The target is the minor tail protein of Fromanvirus.

Target sequence: MNIVNGPIKSAIGLEPGDFWVKMNFVREITEVTYLPVTQEVRISSNYITAHGKSSDVHVISAYEQVKTLLLPEGDV

Starting nanobody sequence, numbered sequentially along the chain: EVQLVESGGGVVQPGGSLRLSCAASGFTFSSYDMSWVRQAPGKGPEWVSSIDERGRFTLYADSVKGRFTISRDNSKNTLYLQMNSLRPEDTALYYCARDSGYYDSSSGFLLTNHSSQGTLVTVSS

Predicted complex (target, then binder):
Amino acid sequence: MNIVNGPIKSAIGLEPGDFWVKMNFVREITEVTYLPVTQEVRISSNYITAHGKSSDVHVISAYEQVKTLLLPEGDV
Amino acid sequence: EVQLVESGGGVVQPGGSLRLSCAASGFTFSSYDMSWVRQAPGKGPEWVSSIDERGRFTLYADSVKGRFTISRDNSKNTLYLQMNSLRPEDTALYYCARDSGYYDSSSGFLLTNHSSQGTLVTVSS
Repeated sequence: MNIVNGPIKSAIGLEPGDFWVKMNFVREITEVTYLPVTQEVRISSNYITAHGKSSDVHVISAYEQVKTLLLPEGDV
Repeated sequence: EVQLVESGGGVVQPGGSLRLSCAASGFTFSSYDMSWVRQAPGKGPEWVSSIDERGRFTLYADSVKGRFTISRDNSKNTLYLQMNSLRPEDTALYYCARDSGYYDSSSGFLLTNHSSQGTLVTVSS
């Protein structure tokens, strides 16, 4: 699997199936929810640890810039 | 030049506490997620804990959760690890590392930086 650096996106532009790195782990985004009252985005992600698959949630500003990764060969 | 200097290690009895510090220089500390990694004698490196660039989010290895607390003070360019209820299996050389958030295809790894020194923690009765 070839992983390459993707575009920097505003958090509101993230989509399920995007990948990002946060706190040491490559994460696959599973859900993105815009929270209009606070102008935040709730991001649900999966990641793999030595102990198996894990998930977590991050709530960040809709305008926060997020570094993404691309998996060109993962489309199959 | 990126520099990370760990301190605060020592010898403690089981159940004891230590606080590790990591002094950062040569980069904009507040722009990077940071991690603690440890390496026991004769073993490979083990990720311990991470904190995001603003200190909003933390993550811990299961083996340390509830006992260790990661924190940062961006005004002092310093990362911390508070270690409570220490166990003999926590004995290791502890390193801090900077997480760039980028993947380097030539090396096959996420780009990180850490010092070669670390700080030694020994937990023995």

The structures are computed rather than measured, as is each verdict on whether a mutation strengthens, weakens or preserves binding.

## Design 1: D99W

The first mutation, D99W, replaces a binder aspartate that hydrogen-bonds to the backbone of target N24. Predicted binding is enhanced, and this design becomes the current lead.

W99 packs against target V21. Elsewhere, binder S35 and S50 gain hydrogen bonds to target N24 and the M23 backbone, respectively, while binder D33 loses its salt bridge to target K22. Burying nonpolar surface probably helps to outweigh the lost polar contacts.

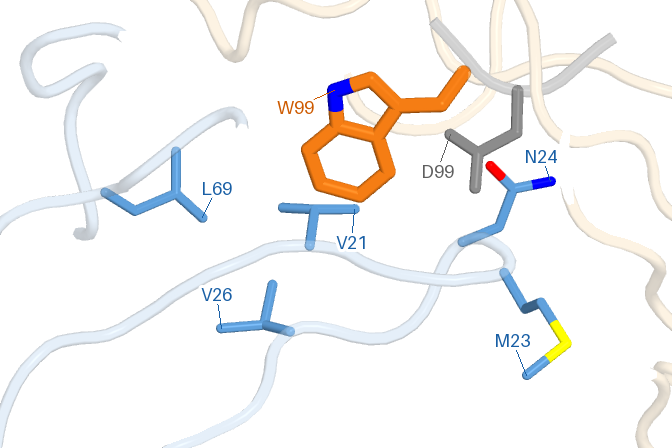
D99W near target V21, N24 and L69, with the old side chain gray, the new one orange and target residues blue. Here and below, any dashes link polar atoms that lie close in one sampled model; the text goes by what most predictions agree on, which may be fewer bonds.

## Design 2: R56S, F57N, G101D, T112L

Binder R56 pairs with target E64, and F57 rests against target K22, M23, H58 and I60; binder G101 and T112 make no lasting contact. For predicted binding, combining R56S, F57N, G101D and T112L is very harmful.

The variant cannot be placed reliably on the target. Loss of the F57 ring is a plausible cause, but this design does not isolate it.

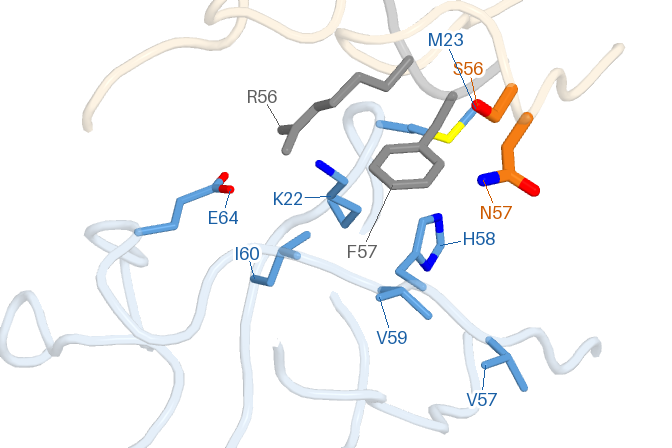
F57N and R56S near target K22, M23, H58, I60 and E64.

## Design 3: D33E, R54S, R56S, W99D

Binder D33 touches target M23 and bonds to its backbone, both arginines pair with target E64, and W99 covers target V21. Together, D33E, R54S, R56S and W99D are expected to make the binder far inferior to the current lead.

No dependable complex emerges. Removing salt bridges while undoing the tryptophan may cost too much at once.

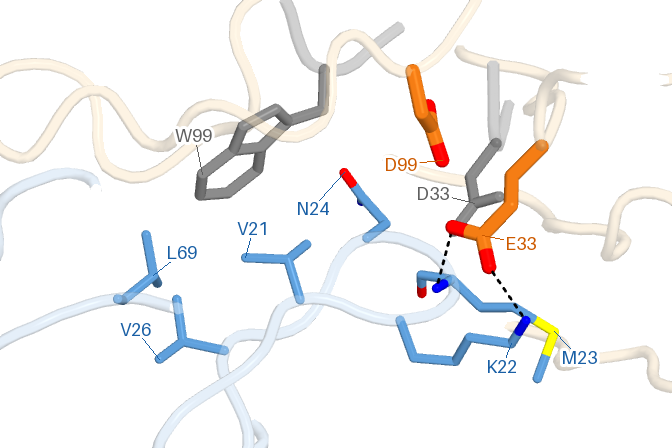
D33E and W99D near target V21, K22, M23 and N24.

## Design 4: T58I, R98Y, Y102G, Y103F

Here T58I, R98Y, Y102G and Y103F are examined. Binder T58 and R98 only graze target M23 and N24, respectively; Y102 has no persistent partner, and Y103 lies against target I3. Modelled binding improves, and all four mutations join W99 in the current lead.

F103 now spans target I3, V4 and N5, while the other three positions remain marginal. Binder G101 gains a backbone hydrogen bond to target N5, F109 reaches target I48, and L110 reaches target F25. A less polar ring and a more flexible loop may seat better, though no single mutation can be credited.

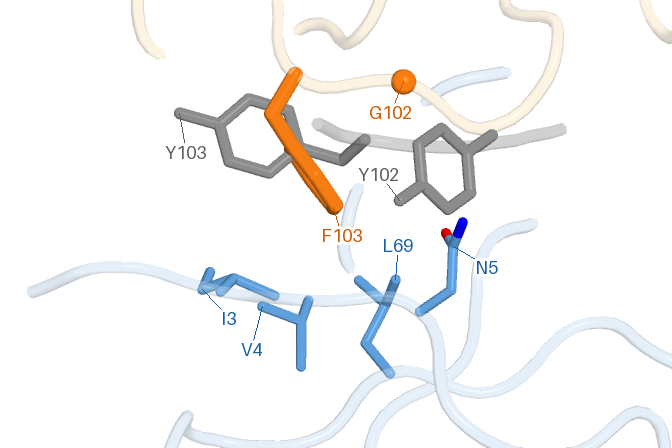
Y103F and Y102G near target I3, V4, N5 and L69.

## Design 5: F57N, W99D, F103Y, L110F

All four binder residues provide packing: F57 around target M23 and I60, W99 on target V21 and L69, F103 along target I3 to N5, and L110 on target N24 and F25. The combination of F57N, W99D, F103Y and L110F is severely detrimental to computed binding.

The binding geometry is unresolved. Putting polar groups in place of several nonpolar contacts is the likely burden.

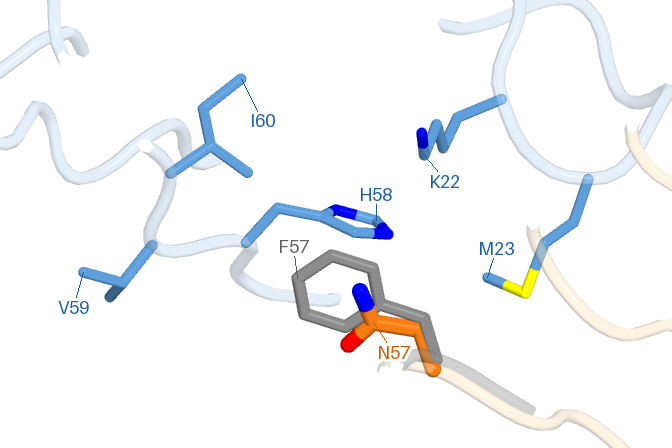
F57N, laid onto the earlier design's pose, near target K22, M23, H58 and I60.

## Design 6: L110T

Binder L110 sits against target N24 and F25. L110T is predicted to leave the binder inferior to the current lead.

T110 trades that packing for a main-chain hydrogen bond with target N24. Binder F109 picks up target N24 and F25 but leaves I48, and the bond from G101 to target N5 disappears. Leucine's bulk apparently helps to position the surrounding loop.

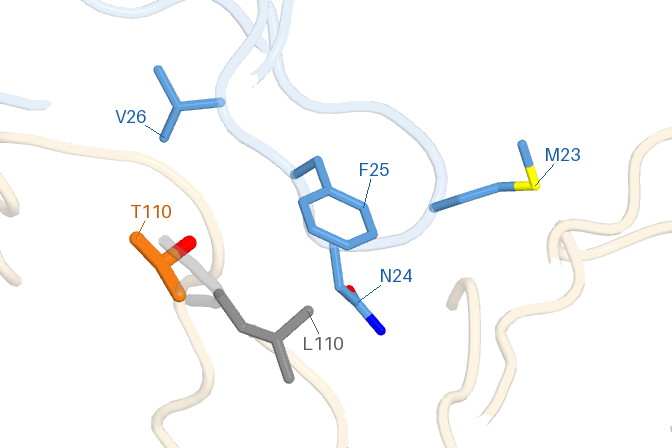
L110T near target N24, F25 and V26.

## Design 7: F57N

F57N is now examined alone, removing the ring that meets target K22, M23, H58 and I60. Predicted binding is greatly diminished.

N57 retains only target M23 and H58, and binder R54 and R56 both lose their salt bridges to target E64. The small amide probably cannot fill the ring's place or support the adjacent loop. This mutation could by itself account for designs 2 and 5.

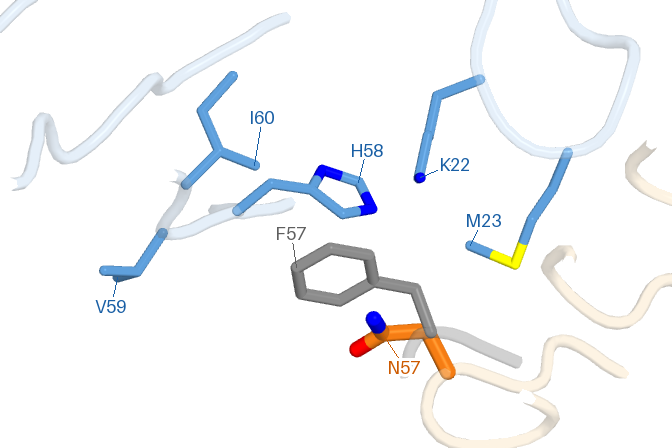
F57N near target K22, M23, H58 and I60.

## Design 8: S35K

Binder S35 hydrogen-bonds to target N24. For modelled binding, S35K is very harmful.

K35 touches target N24 without that bond. Although binder D33 regains its salt bridge to target K22, D52 and F57 stop packing against that lysine, and R56 loses its pairing with target E64. A long, charged side chain seems to disturb a site suited to a small one.

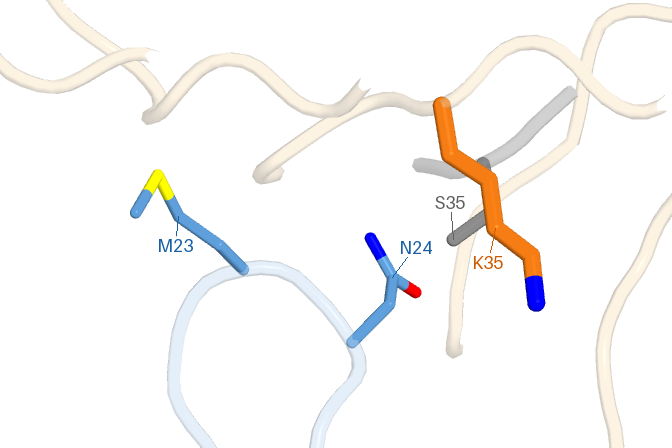
S35K near target M23 and N24.

## Design 9: S50Y, I58M, L59W, F103W

Binder S50 bonds to the backbone of target M23, a residue that I58 merely brushes. L59 contacts target M23, F25 and Y47, and F103 covers target I3 to N5. With S50Y, I58M, L59W and F103W, expected binding falls far below that of the current lead.

No trustworthy arrangement is found. Three side chains grow considerably, so crowding is a reasonable guess.

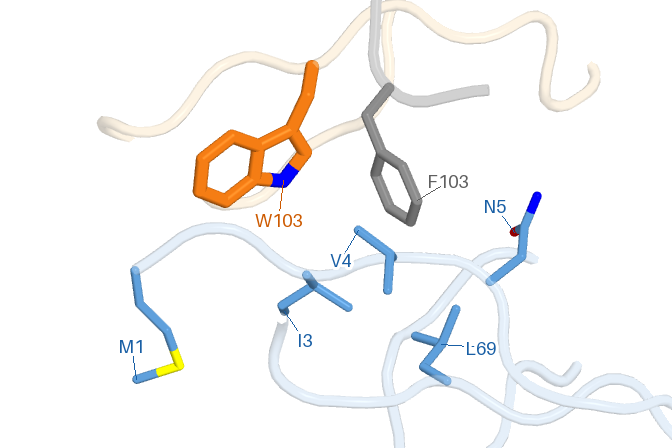
F103W, laid onto the earlier design's pose, near target I3, V4, N5 and L69.

## Design 10: F57I

Here F57I keeps a hydrophobic residue where the ring meets target K22, M23, H58 and I60. Computed binding drops sharply.

The model offers no reliable contacts to inspect. Taken with F57N, the result suggests that this site needs the breadth of a flat ring, and that hydrophobicity alone is insufficient.

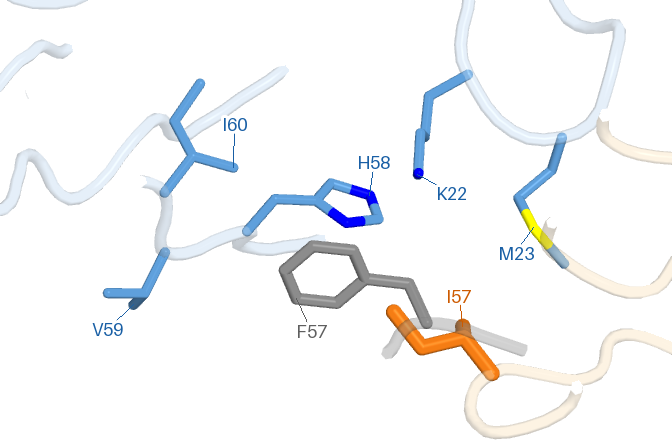
F57I near target K22, M23, H58 and I60.

## Design 11: D33E

Binder D33 lies against target M23 and hydrogen-bonds to its backbone. D33E, which adds one methylene group, is harmful to predicted binding.

E33 forms a salt bridge with target K22 and hydrogen bonds with target M23 and N24, while binder D52 loses its packing on K22. These contacts look richer and do not explain the decline.

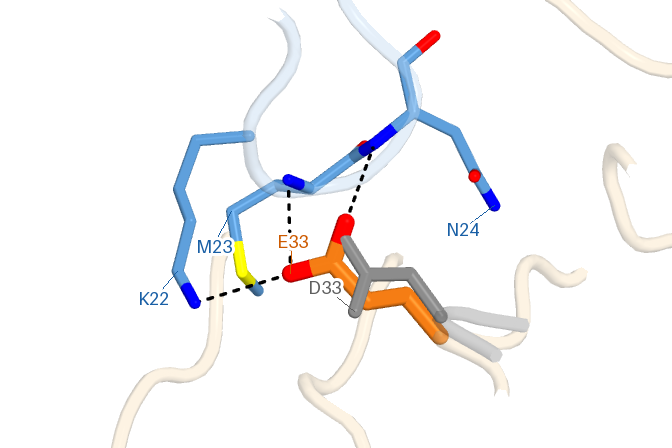
D33E near target K22, M23 and N24.

## Design 12: S31D

Binder S31 has no consistent contact with the target. S31D is predicted to leave binding on par with the current lead, and it is not carried forward.

D31 also finds no partner, so its charge is presumably too remote to matter.

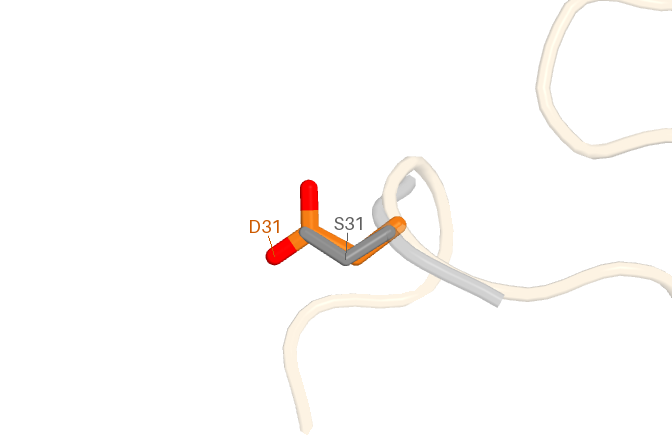
S31D, with no target residue close enough to be drawn.

## Design 13: F109W

F109W enlarges a binder ring that rests on target I48, T49 and A50. Modelled binding is essentially unaffected, and the current lead keeps F109.

W109 preserves those contacts, adding target F25 and a main-chain hydrogen bond with target V26. The site appears to have room for a larger aromatic group without rewarding it.

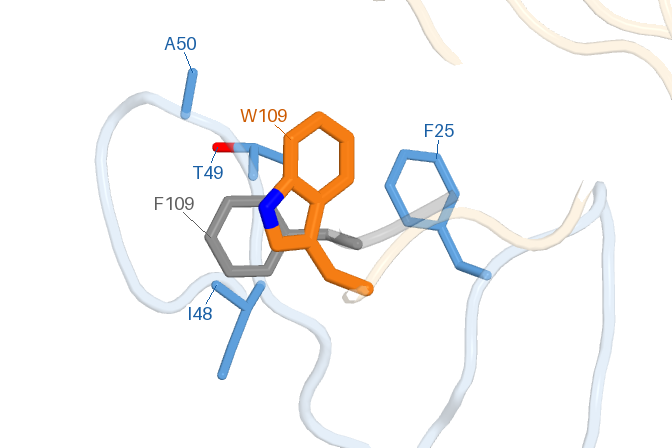
F109W near target F25, I48, T49 and A50.

## Design 14: R54Q

Binder R54 forms a salt bridge with target E64. For predicted binding, R54Q is inconsequential, and the arginine stays.

Q54 makes no stable contact. The bridge may be dispensable because binder R56 also pairs with target E64.

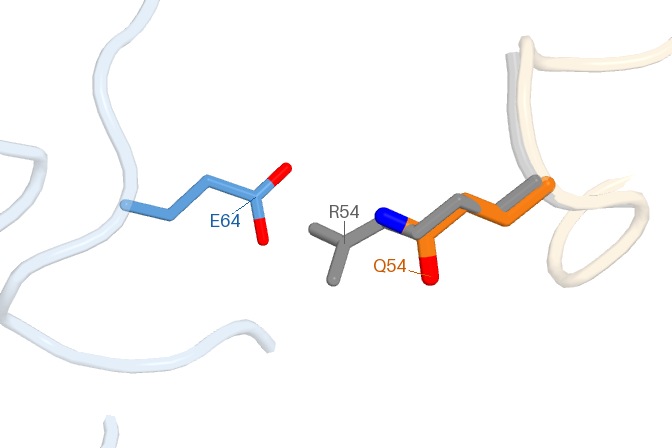
R54Q near target E64.

## Design 15: S50I, D52N, F57T, G101N

Binder S50 bonds to the target M23 backbone, D52 pairs with target K22, F57 packs around target M23 and I60, and the G101 backbone bonds to target N5. S50I, D52N, F57T and G101N together are expected to make the binder much weaker than the current lead.

Its placement is uncertain. Earlier results make F57T a suspect, although the other mutations may contribute.

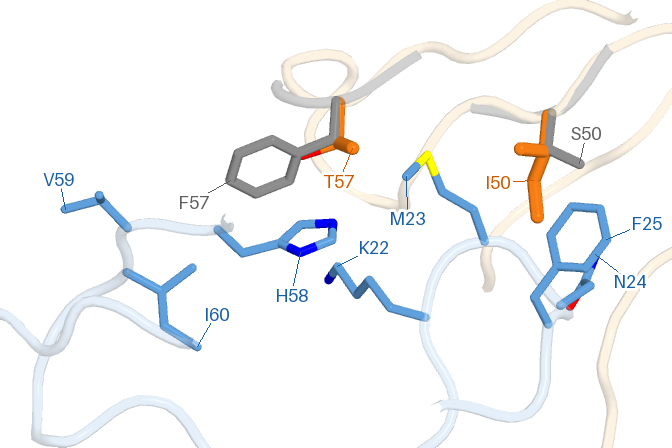
F57T and S50I, laid onto the earlier design's pose, near target K22, M23, H58 and I60.

## Design 16: F103L

Here F103L is examined, replacing the ring that covers target I3, V4 and N5. Computed binding is about the same, and F103 is retained.

L103 keeps target V4 and N5 and exchanges I3 for L69. Unlike position 57, this site seems to accept an aliphatic substitute.

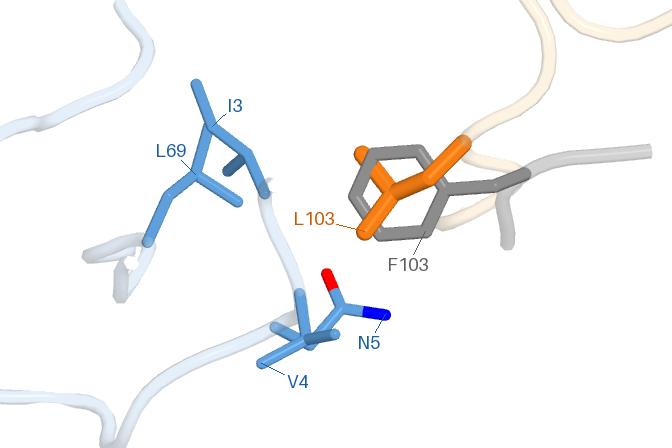
F103L near target I3, V4, N5 and L69.

## Design 17: L59G, G101L, F103M, L111K

Binder L59 contacts target M23, F25 and Y47, while G101 and F103 engage the target stretch from I3 to N5. L111 touches target V21 and V26 and shares a main-chain hydrogen bond with target N24. Combining L59G, G101L, F103M and L111K is highly damaging to predicted binding.

The binder shifts on the target. L101 touches target N5, but G59 scarcely reaches target M23, and M103 and K111 have no regular partners. Lost hydrophobic packing is the probable cause, though the individual effects cannot be separated.

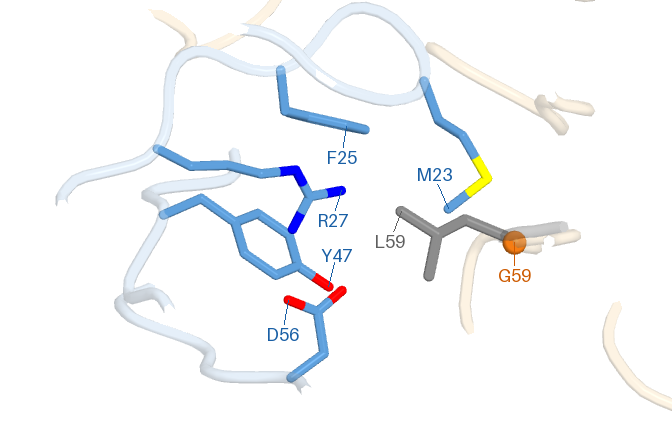
L59G near target M23, F25 and Y47.

## What the target favors

The best overall is design 4, which carries T58I, R98Y, D99W, Y102G and Y103F and is predicted to bind far better than the starting nanobody.

Final sequence: EVQLVESGGGVVQPGGSLRLSCAASGFTFSSYDMSWVRQAPGKGPEWVSSIDERGRFILYADSVKGRFTISRDNSKNTLYLQMNSLRPEDTALYYCAYWSGGFDSSSGFLLTNHSSQGTLVTVSS

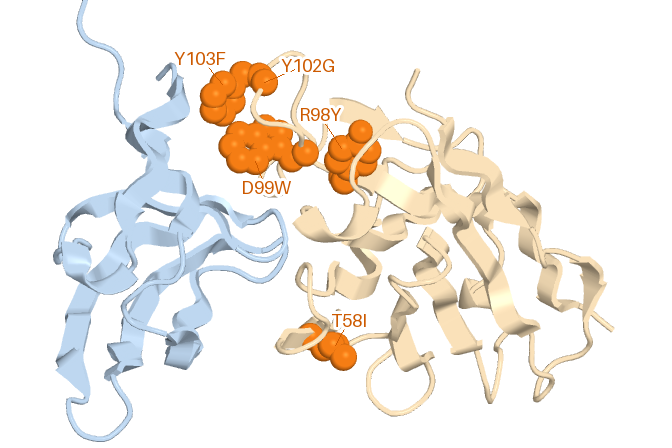
The whole final complex, with the target pale blue, the binder pale orange and side chains that differ from the start as orange spheres.

The predictions favor nonpolar packing on and around the target segment from V21 to V26. The clearest requirement is binder F57, against target K22, M23, H58 and I60, where both asparagine and isoleucine are very costly. Tryptophan is preferred to aspartate at 99, facing target V21 and L69, and leucine to threonine at 110, facing target N24 and F25. Binder L59 and L111 extend this packing, although neither is tested alone. Position 103 accepts phenylalanine or leucine, and 109 phenylalanine or tryptophan.

Short polar binder residues complete the modelled interface: D33 and S50 bond to the target M23 backbone, S35 bonds to target N24, and D52 pairs with target K22. Positions 31 and 54 tolerate the changes tried. The predictions argue against lengthening residues 33 or 35, making the packing residues small or polar, and assuming that additional contacts mean tighter binding.